Nanobody design against a PemK/MazF family toxin

The target is a type II toxin-antitoxin system PemK/MazF family toxin from Mobiluncus mulieris.

Target sequence: MTPTKGREQNGRRPVLVISAAQYHDIIDALAIVVPISTTDRGWPNHIRLTDLARSSWAMTEQPRTIAQQRLKARIGTATPEELAQVLSWVIDFISL

Starting nanobody, numbered sequentially along the chain: QVQLQESGGGLVQAGGSLRLSCAASGRTLSDYNMGWFRQAPGKEREFVAAILRIGGTTNYADSVKGRFTISRDNAKNTVYLQMNSLKPEDTAVYYCAAARRFPGYDSFDYWGQGTQVTVSS

Co-folded model of the target and the binder:
């Protein structure tokens, strides 16, 4: 699955979809996402993303589940390297 | 409690290289996410590089990406920062830092005393 960057319903809330295509094949109403910010706060776990109109960072401390219908537009695609970084940091937050 | 000591700083000409070391004692570094931060005169301390305890995933500030490499050697209980293509803007005190499980900026609880890097033009 190609990870997708999109906007939530209000058009001002970009997110990175981190859930896999296999997850969506089974749970077709939901997606797991992390929010994207255009503000560089300099946090070690904020991951720079490319293929977007503005400089952007994935905020890996804030994973959440949303209804897929709230994703309105695809605005870019994460590289495999970007997704792997994001996932590693998300996993670190929820691991012992 | 982990104690951290940086070494390897000094004076270098622009375009040159330095390798910083951060030796840990008291605890093993394998339990910690590790990072390097720096503070130039008159500026706030800023993130430079981090390496996760699990999997070894790294992250870098945009200003150093492609020039600096963080690494760790758990057998030597040491973290390194290889700094290449140094610029005068890299002049700062460099700090090694450790966080157990919370790698956000505020989660680094253990800090070394710093090592000065000065890059001359």
């Amino acid at each position: 699955m190609t990870p997708t960057k999109g906007r939530e319903q209000n058009g001002r809330r970009p997110v990175l979809v981190i859930s896999a295509a296999q997850y969506h094949d089974i749970i077709d109403a939901l997606a797991i996402v992390v929010p994207i910010s255009t503000t560089d706060r300099g946090w070690p776990n904020h991951i720079r993303l490319t293929d977007l109109a503005r400089s952007s960072w994935a905020m890996t401390e804030q994973p959440r589940t949303i209804a897929q219908q709230r994703l309105k537009a695809r605005i870019g695609t994460a590289t495999p390297e970007e997704l792997a970084q994001v996932l590693s940091w998300v996993i670190d937050f929820i691991s012992l | 409690q982990v104690q951290l000591q940086e070494s390897g700083g000094g004076l270098v000409q622009a375009g040159g290289s330095l390798r910083l070391s951060c030796a840990a004692s008291g605890r093993t570094l394998s339990d910690y996410n590790m990072g390097w931060f720096r503070q130039a005169p008159g500026k706030e301390r800023e993130f430079v590089a981090a390496i996760l305890r699990i999997g070894g995933t790294t992250n870098y500030a945009d200003s150093v990406k492609g020039r600096f490499t963080i690494s760790r050697d758990n057998a030597k209980n040491t973290v390194y920062l290889q700094m290449n293509s140094l610029k005068p803007e890299d002049t700062a005190v460099y700090y090694c830092a450790a966080a157990r499980r919370f790698p956000g900026y505020d989660s680094f609880d253990y800090w070394g005393q710093g090592t000065q890097v000065t890059v001359s033009s």

All structures and outcomes here are computed predictions, and none has been confirmed by experiment.

Round 1. Should the binder carry T57P+P103H, its affinity is predicted to fall. The swaps lie in CDR2 and CDR3, respectively. Neither the variant nor the starting design docks convincingly, so contacts cannot explain the difference. The starting design remains the incumbent, meaning the best design so far.

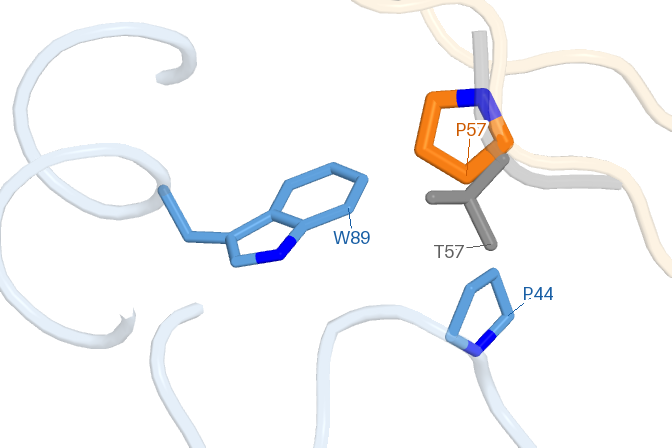
T57P near target Pro44 and Trp89, with the old side chain overlaid in gray, the new one in orange and target residues in blue. Dashes in these pictures mark polar contacts in a single prediction; the text counts only contacts that most of the models share.

Round 2. With D31K+I54Q in place, the modelled binder binds far better, and both swaps carry forward. A credible pose now appears, yet Lys31 in CDR1 makes no lasting contact and Gln54 in CDR2 only grazes target Leu96. The charge reversal or the loss of an exposed hydrophobic group may help indirectly, but these sparse contacts leave the gain unexplained.

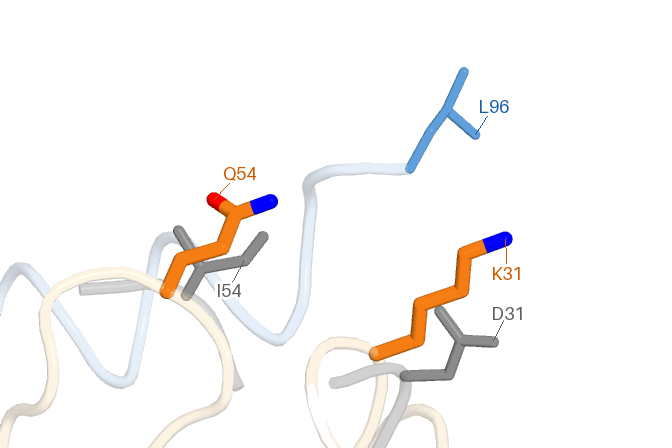
D31K+I54Q with target Leu96.

Round 3. There is reason to expect that P103A makes binding stronger. Pro103 in CDR3 only brushes Trp89 on the target's helix, whereas alanine rests against it. Removing proline's ring may free the loop to settle closer. The swap joins the incumbent.

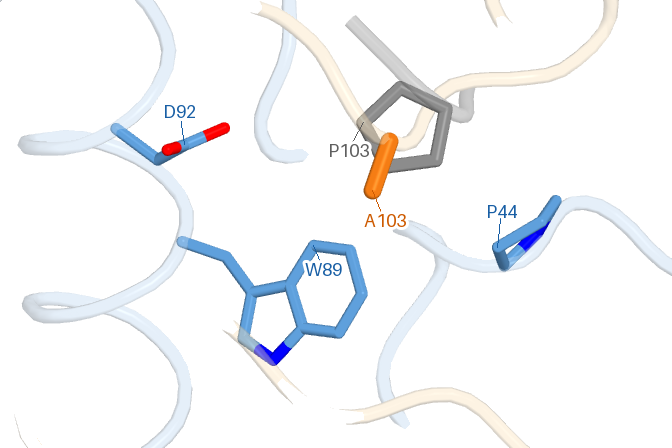
P103A with target Pro44, Trp89 and Asp92.

Round 4. For Y105L+F108A, the prediction is that binding improves. These CDR3 swaps give up aromatic packing: Tyr105 lay against target Trp43 and Phe108 against Pro44, while Leu105 skims the target's Arg41–Trp43 loop and Ala108 has no stable partner. Elsewhere, binder Arg101 gains a salt bridge to target Asp92, and Ala103 now meets target Phe93. Shedding bulk may let CDR3 reseat, though neither swap can be credited alone. Both are kept.

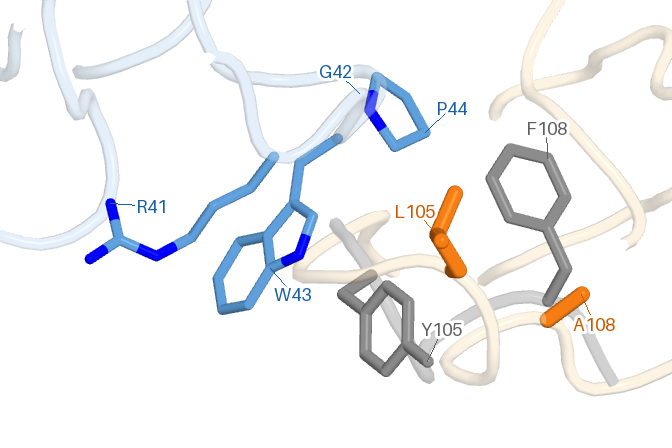
Y105L+F108A with target Arg41, Gly42, Trp43 and Pro44.

Round 5. Should the binder carry R101N+F102S, its predicted affinity drops sharply. In the incumbent, Arg101 pairs with target Asp92, lies against Asp92 and Phe93, and hydrogen-bonds to the backbone of Asp92 and Ser95. Binder Phe102 covers target Pro44. The short polar replacements offer neither the charge nor the aromatic surface, and the pose becomes unreliable. The incumbent stays.

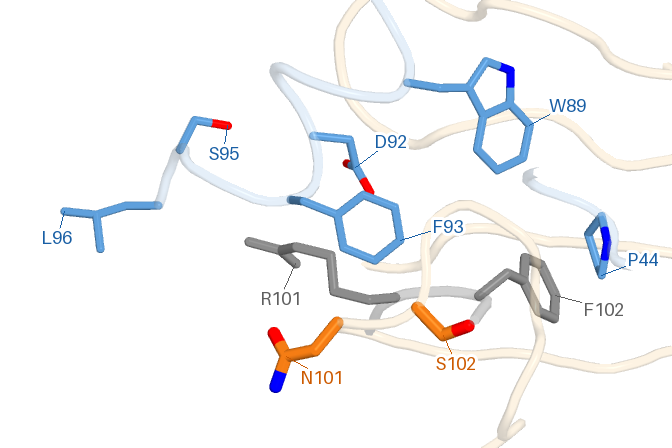
R101N+F102S overlaid near target Pro44, Asp92, Phe93 and Ser95.

Round 6. With R101P alone, the binder is expected to bind far worse. Again no dependable pose emerges, this time with Phe102 retained. Proline cannot supply arginine's salt bridge or hydrogen bonds, and it may also distort CDR3. The swap is dropped.

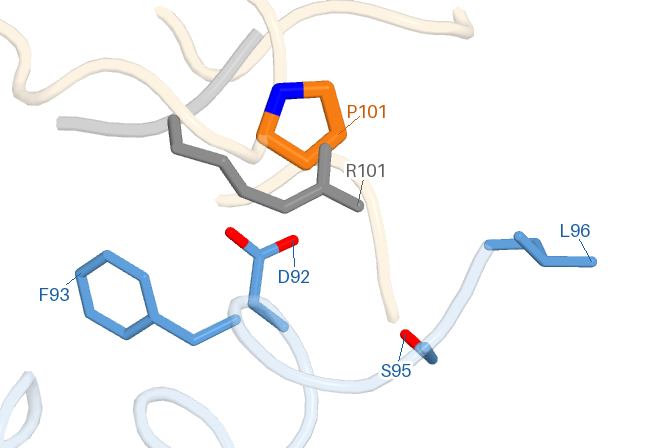
R101P overlaid near target Asp92, Phe93, Ser95 and Leu96.

Round 7. There is reason to expect that A103L+L105I makes binding much weaker. Binder residue 103 leaves target Phe93 and only grazes Pro44, while Ile105 loses leucine's light touch on the Arg41–Trp43 loop. The Arg101 salt bridge also breaks. Together these branched side chains seem to shift CDR3, and neither is kept.

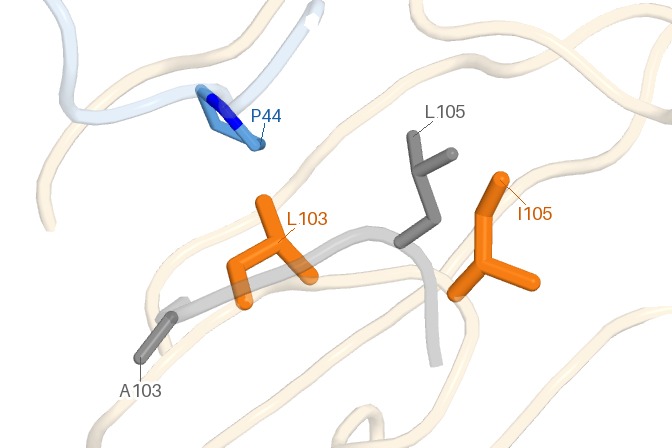
A103L+L105I overlaid near target Pro44.

Round 8. For N33A+F102M, computed binding worsens. Alanine in CDR1 cannot make the hydrogen bond from Asn33 to target Asp92, and Arg101 loses its bridge to the same residue. Met102 still covers target Pro44. A weaker polar network around Asp92 is a plausible cause, though the methionine may contribute. The incumbent stands.

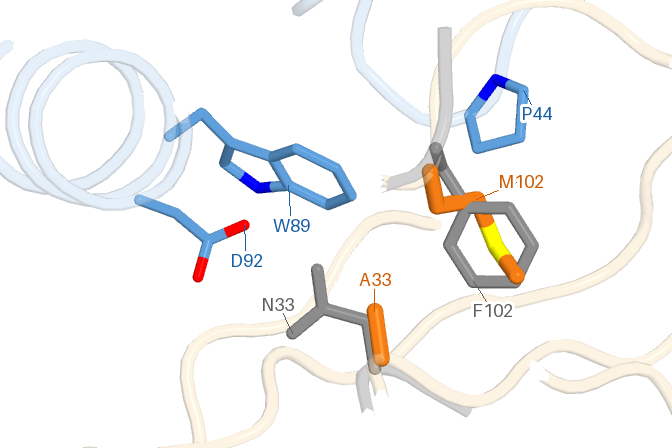
N33A+F102M with target Pro44, Trp89 and Asp92.

Round 9. Should the binder carry T57L+L105E, its affinity is predicted to fall steeply. Leu57 keeps threonine's packing against target Gln85 and Ser88 but lacks the hydroxyl that bonds to Ser88. Glu105 brings a charge to the target loop and only brushes Trp43. Either could be costly, and a new contact between binder Asp62 and target Arg48 does not compensate. Both swaps are discarded.

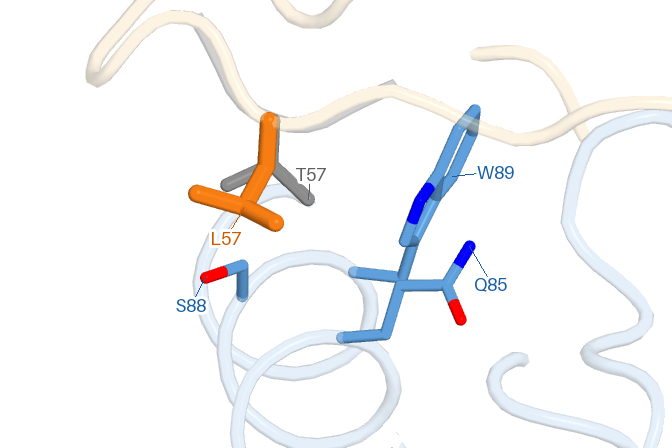
T57L with target Gln85, Ser88 and Trp89.

Round 10. With A103W in place, the modelled binder binds about the same. Tryptophan rests against target Phe93 just as alanine does. The position evidently has room for a large ring but gains nothing clear from it, so the incumbent keeps alanine.

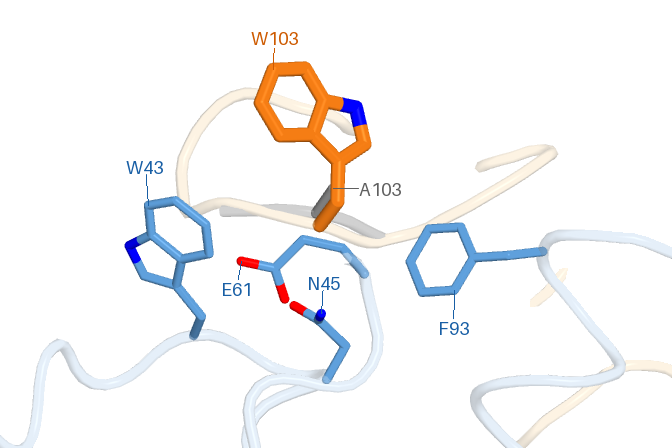
A103W with target Trp43, Asn45, Glu61 and Phe93.

Round 11. There is reason to expect that L52Q+L105S makes binding weaker. Leu52 in CDR2 lies across target Ser88, Trp89 and Asp92. Glutamine adds hydrogen bonds to Ser88 but lets go of Asp92, while Ser105 skims the target loop as leucine did. Binder Arg53 gains bonds to the target backbone and Phe47 reaches target Gly42, but the Arg101 salt bridge disappears. The new contacts apparently do not repay the losses, and the incumbent stays.

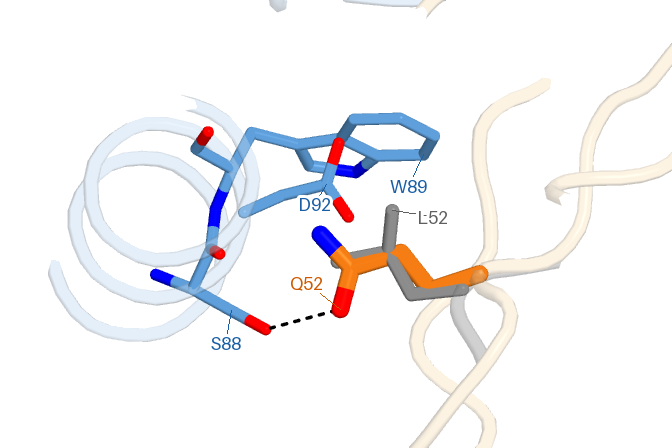
L52Q with target Ser88, Trp89 and Asp92.

Round 12. For R101D+F102G, the prediction is that binding worsens greatly. No trustworthy pose remains. Aspartate would put a negative charge beside target Asp92, and glycine leaves no side chain to cover target Pro44. The pair is rejected.

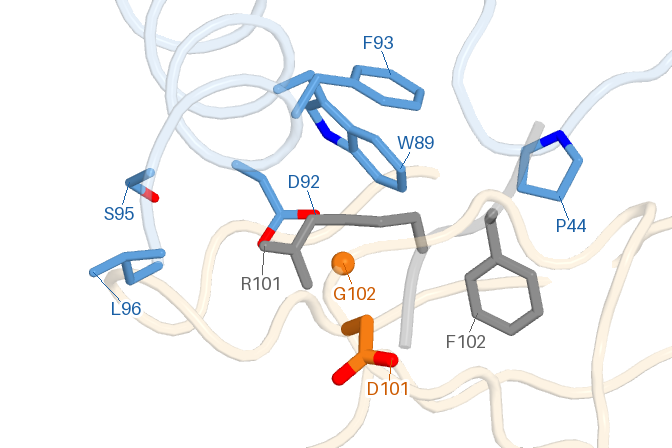
R101D+F102G overlaid near target Pro44, Asp92, Phe93 and Ser95.

Round 13. Should the binder carry F102Y, its predicted affinity falls sharply. Tyrosine keeps the contact with target Pro44, reaches Trp89 and forms a backbone hydrogen bond to Asp92. These contacts do not explain the loss, although the added hydroxyl may be awkward to bury. The incumbent keeps phenylalanine.

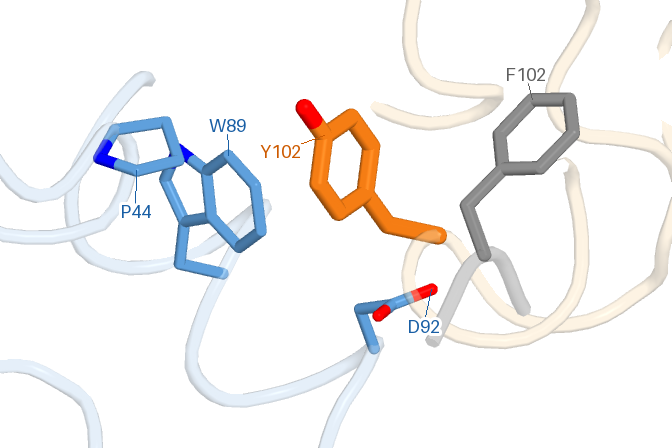
F102Y overlaid near target Pro44, Trp89 and Asp92.

Round 14. With A50S+L105F in place, the binder is expected to bind worse. Ser50 in CDR2 retains alanine's contact with target Trp89, and also touches Pro44 and bonds to its backbone. Phe105, like leucine, only skims the target loop. Binder Phe47 reaches target Gly42, but Asn59 comes away from Trp89, which may outweigh the additions. Neither swap carries forward.

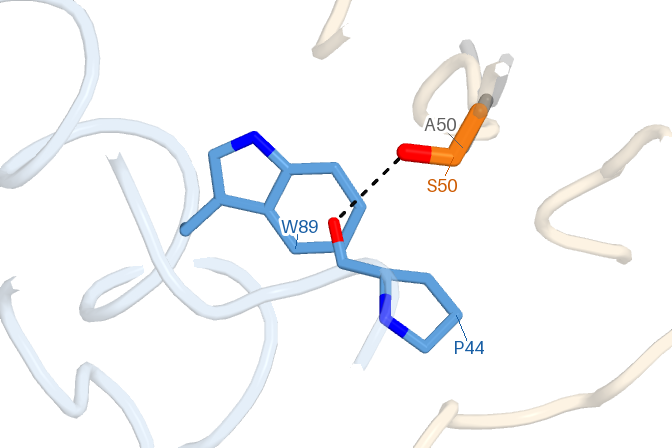
A50S with target Pro44 and Trp89.

Round 15. There is reason to expect that N59F+A103Q makes binding far weaker. Asn59 in CDR2 hydrogen-bonds to target Gln85 and the backbone of Pro44 and His46. Phenylalanine still lies against target Ile47 and Trp89 but cannot form those bonds. Gln103 moves from target Phe93 to Glu61. Although binder Phe102 gains contact with Trp89, Ala50, Leu52 and Thr57 all lose some hold on the helix, suggesting that CDR2 is displaced. The incumbent stands.

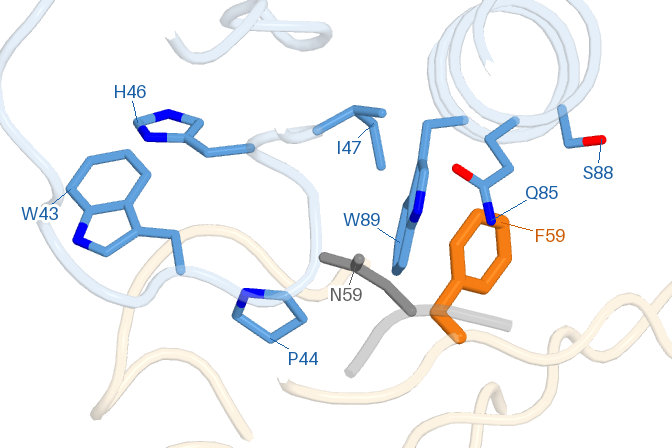
N59F with target Pro44, His46, Ile47, Gln85 and Trp89.

Round 16. For L52M+G104N, computed binding worsens greatly. Met52 touches the same helix residues as leucine. Gly104 in CDR3 lightly traces target Trp43, Pro44 and Asn45, whereas asparagine presses on Trp43 alone. Binder Asp62 gains contact with target Arg48, but Asn59 loses Trp89. The loop may need glycine's flexibility, though the methionine cannot be cleared. Both are dropped.

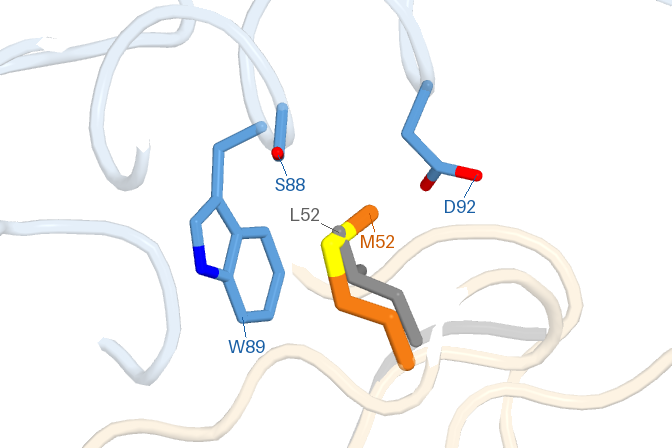
L52M with target Ser88, Trp89 and Asp92.

Round 17. Should the binder carry A50L+L52G, its affinity is predicted to fall a long way. Leu50 extends from target Trp89 to Pro44, while Gly52 gives up leucine's broad helix contact and merely grazes Trp89. Binder Asn33 and Thr57 move onto Trp89 as Asn59 leaves it, Thr57 loses target Gln85, and Arg53 loses its bond to the backbone of target Leu96. Relocating the bulk seems to unsettle CDR2, and the incumbent stays.

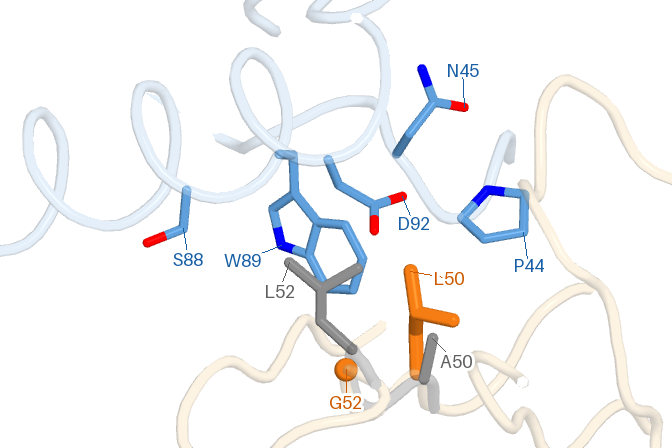
A50L+L52G with target Pro44, Ser88, Trp89 and Asp92.

The best design overall comes from round 4 and carries D31K+I54Q+P103A+Y105L+F108A. It has a confidently modelled interface and is predicted to bind far better than the start.

Final sequence: QVQLQESGGGLVQAGGSLRLSCAASGRTLSKYNMGWFRQAPGKEREFVAAILRQGGTTNYADSVKGRFTISRDNAKNTVYLQMNSLKPEDTAVYYCAAARRFAGLDSADYWGQGTQVTVSS

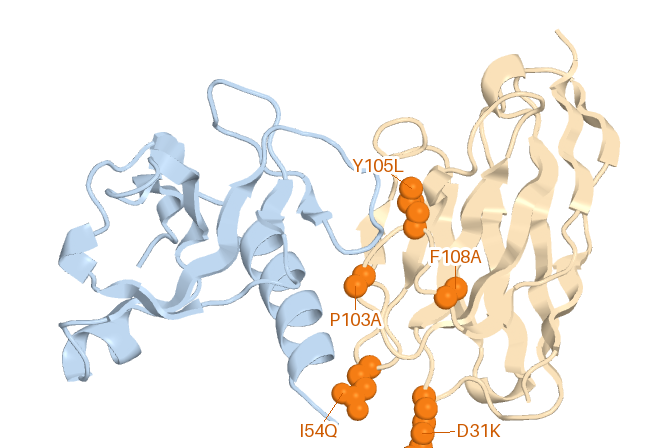
The final complex, with the target pale blue, the binder pale orange and side chains that differ from the start as orange spheres.

The predictions favor a binder that grips both the target's Gln85–Phe93 helix and its Pro44 loop. Target Asp92 calls for positive charges and hydrogen-bond donors, supplied by binder Arg101, Arg53 and Asn33. The arginines also bond to the target backbone at the helix end and just beyond.

Around target Trp89, the favored arrangement is a small Ala50 beside a hydrophobic Leu52. Polar groups secure the edge: binder Thr57 bonds to target Ser88, the Thr58 backbone to Gln85, and Asn59 to Gln85 and the Pro44 and His46 backbone. Framework Asp62 pairs with target Arg48. Target Pro44 suits nonpolar rings, provided by binder Phe37, Phe47 and Phe102. In CDR3, alanine suffices at 103 and tryptophan is tolerated, while the favored loop retains Gly104, Leu105 and Ala108.

The clearest things to avoid are proline at binder position 101 and tyrosine at 102, and alanine is preferred to proline at 103. Paired swaps also argue, less directly, against removing the charge at 101, stripping hydrogen-bonding groups from 33, 57 or 59, and rearranging the bulk at 50 and 52. Added contacts are no guarantee of better predicted binding, especially when they come at the expense of those on target Asp92 or Trp89.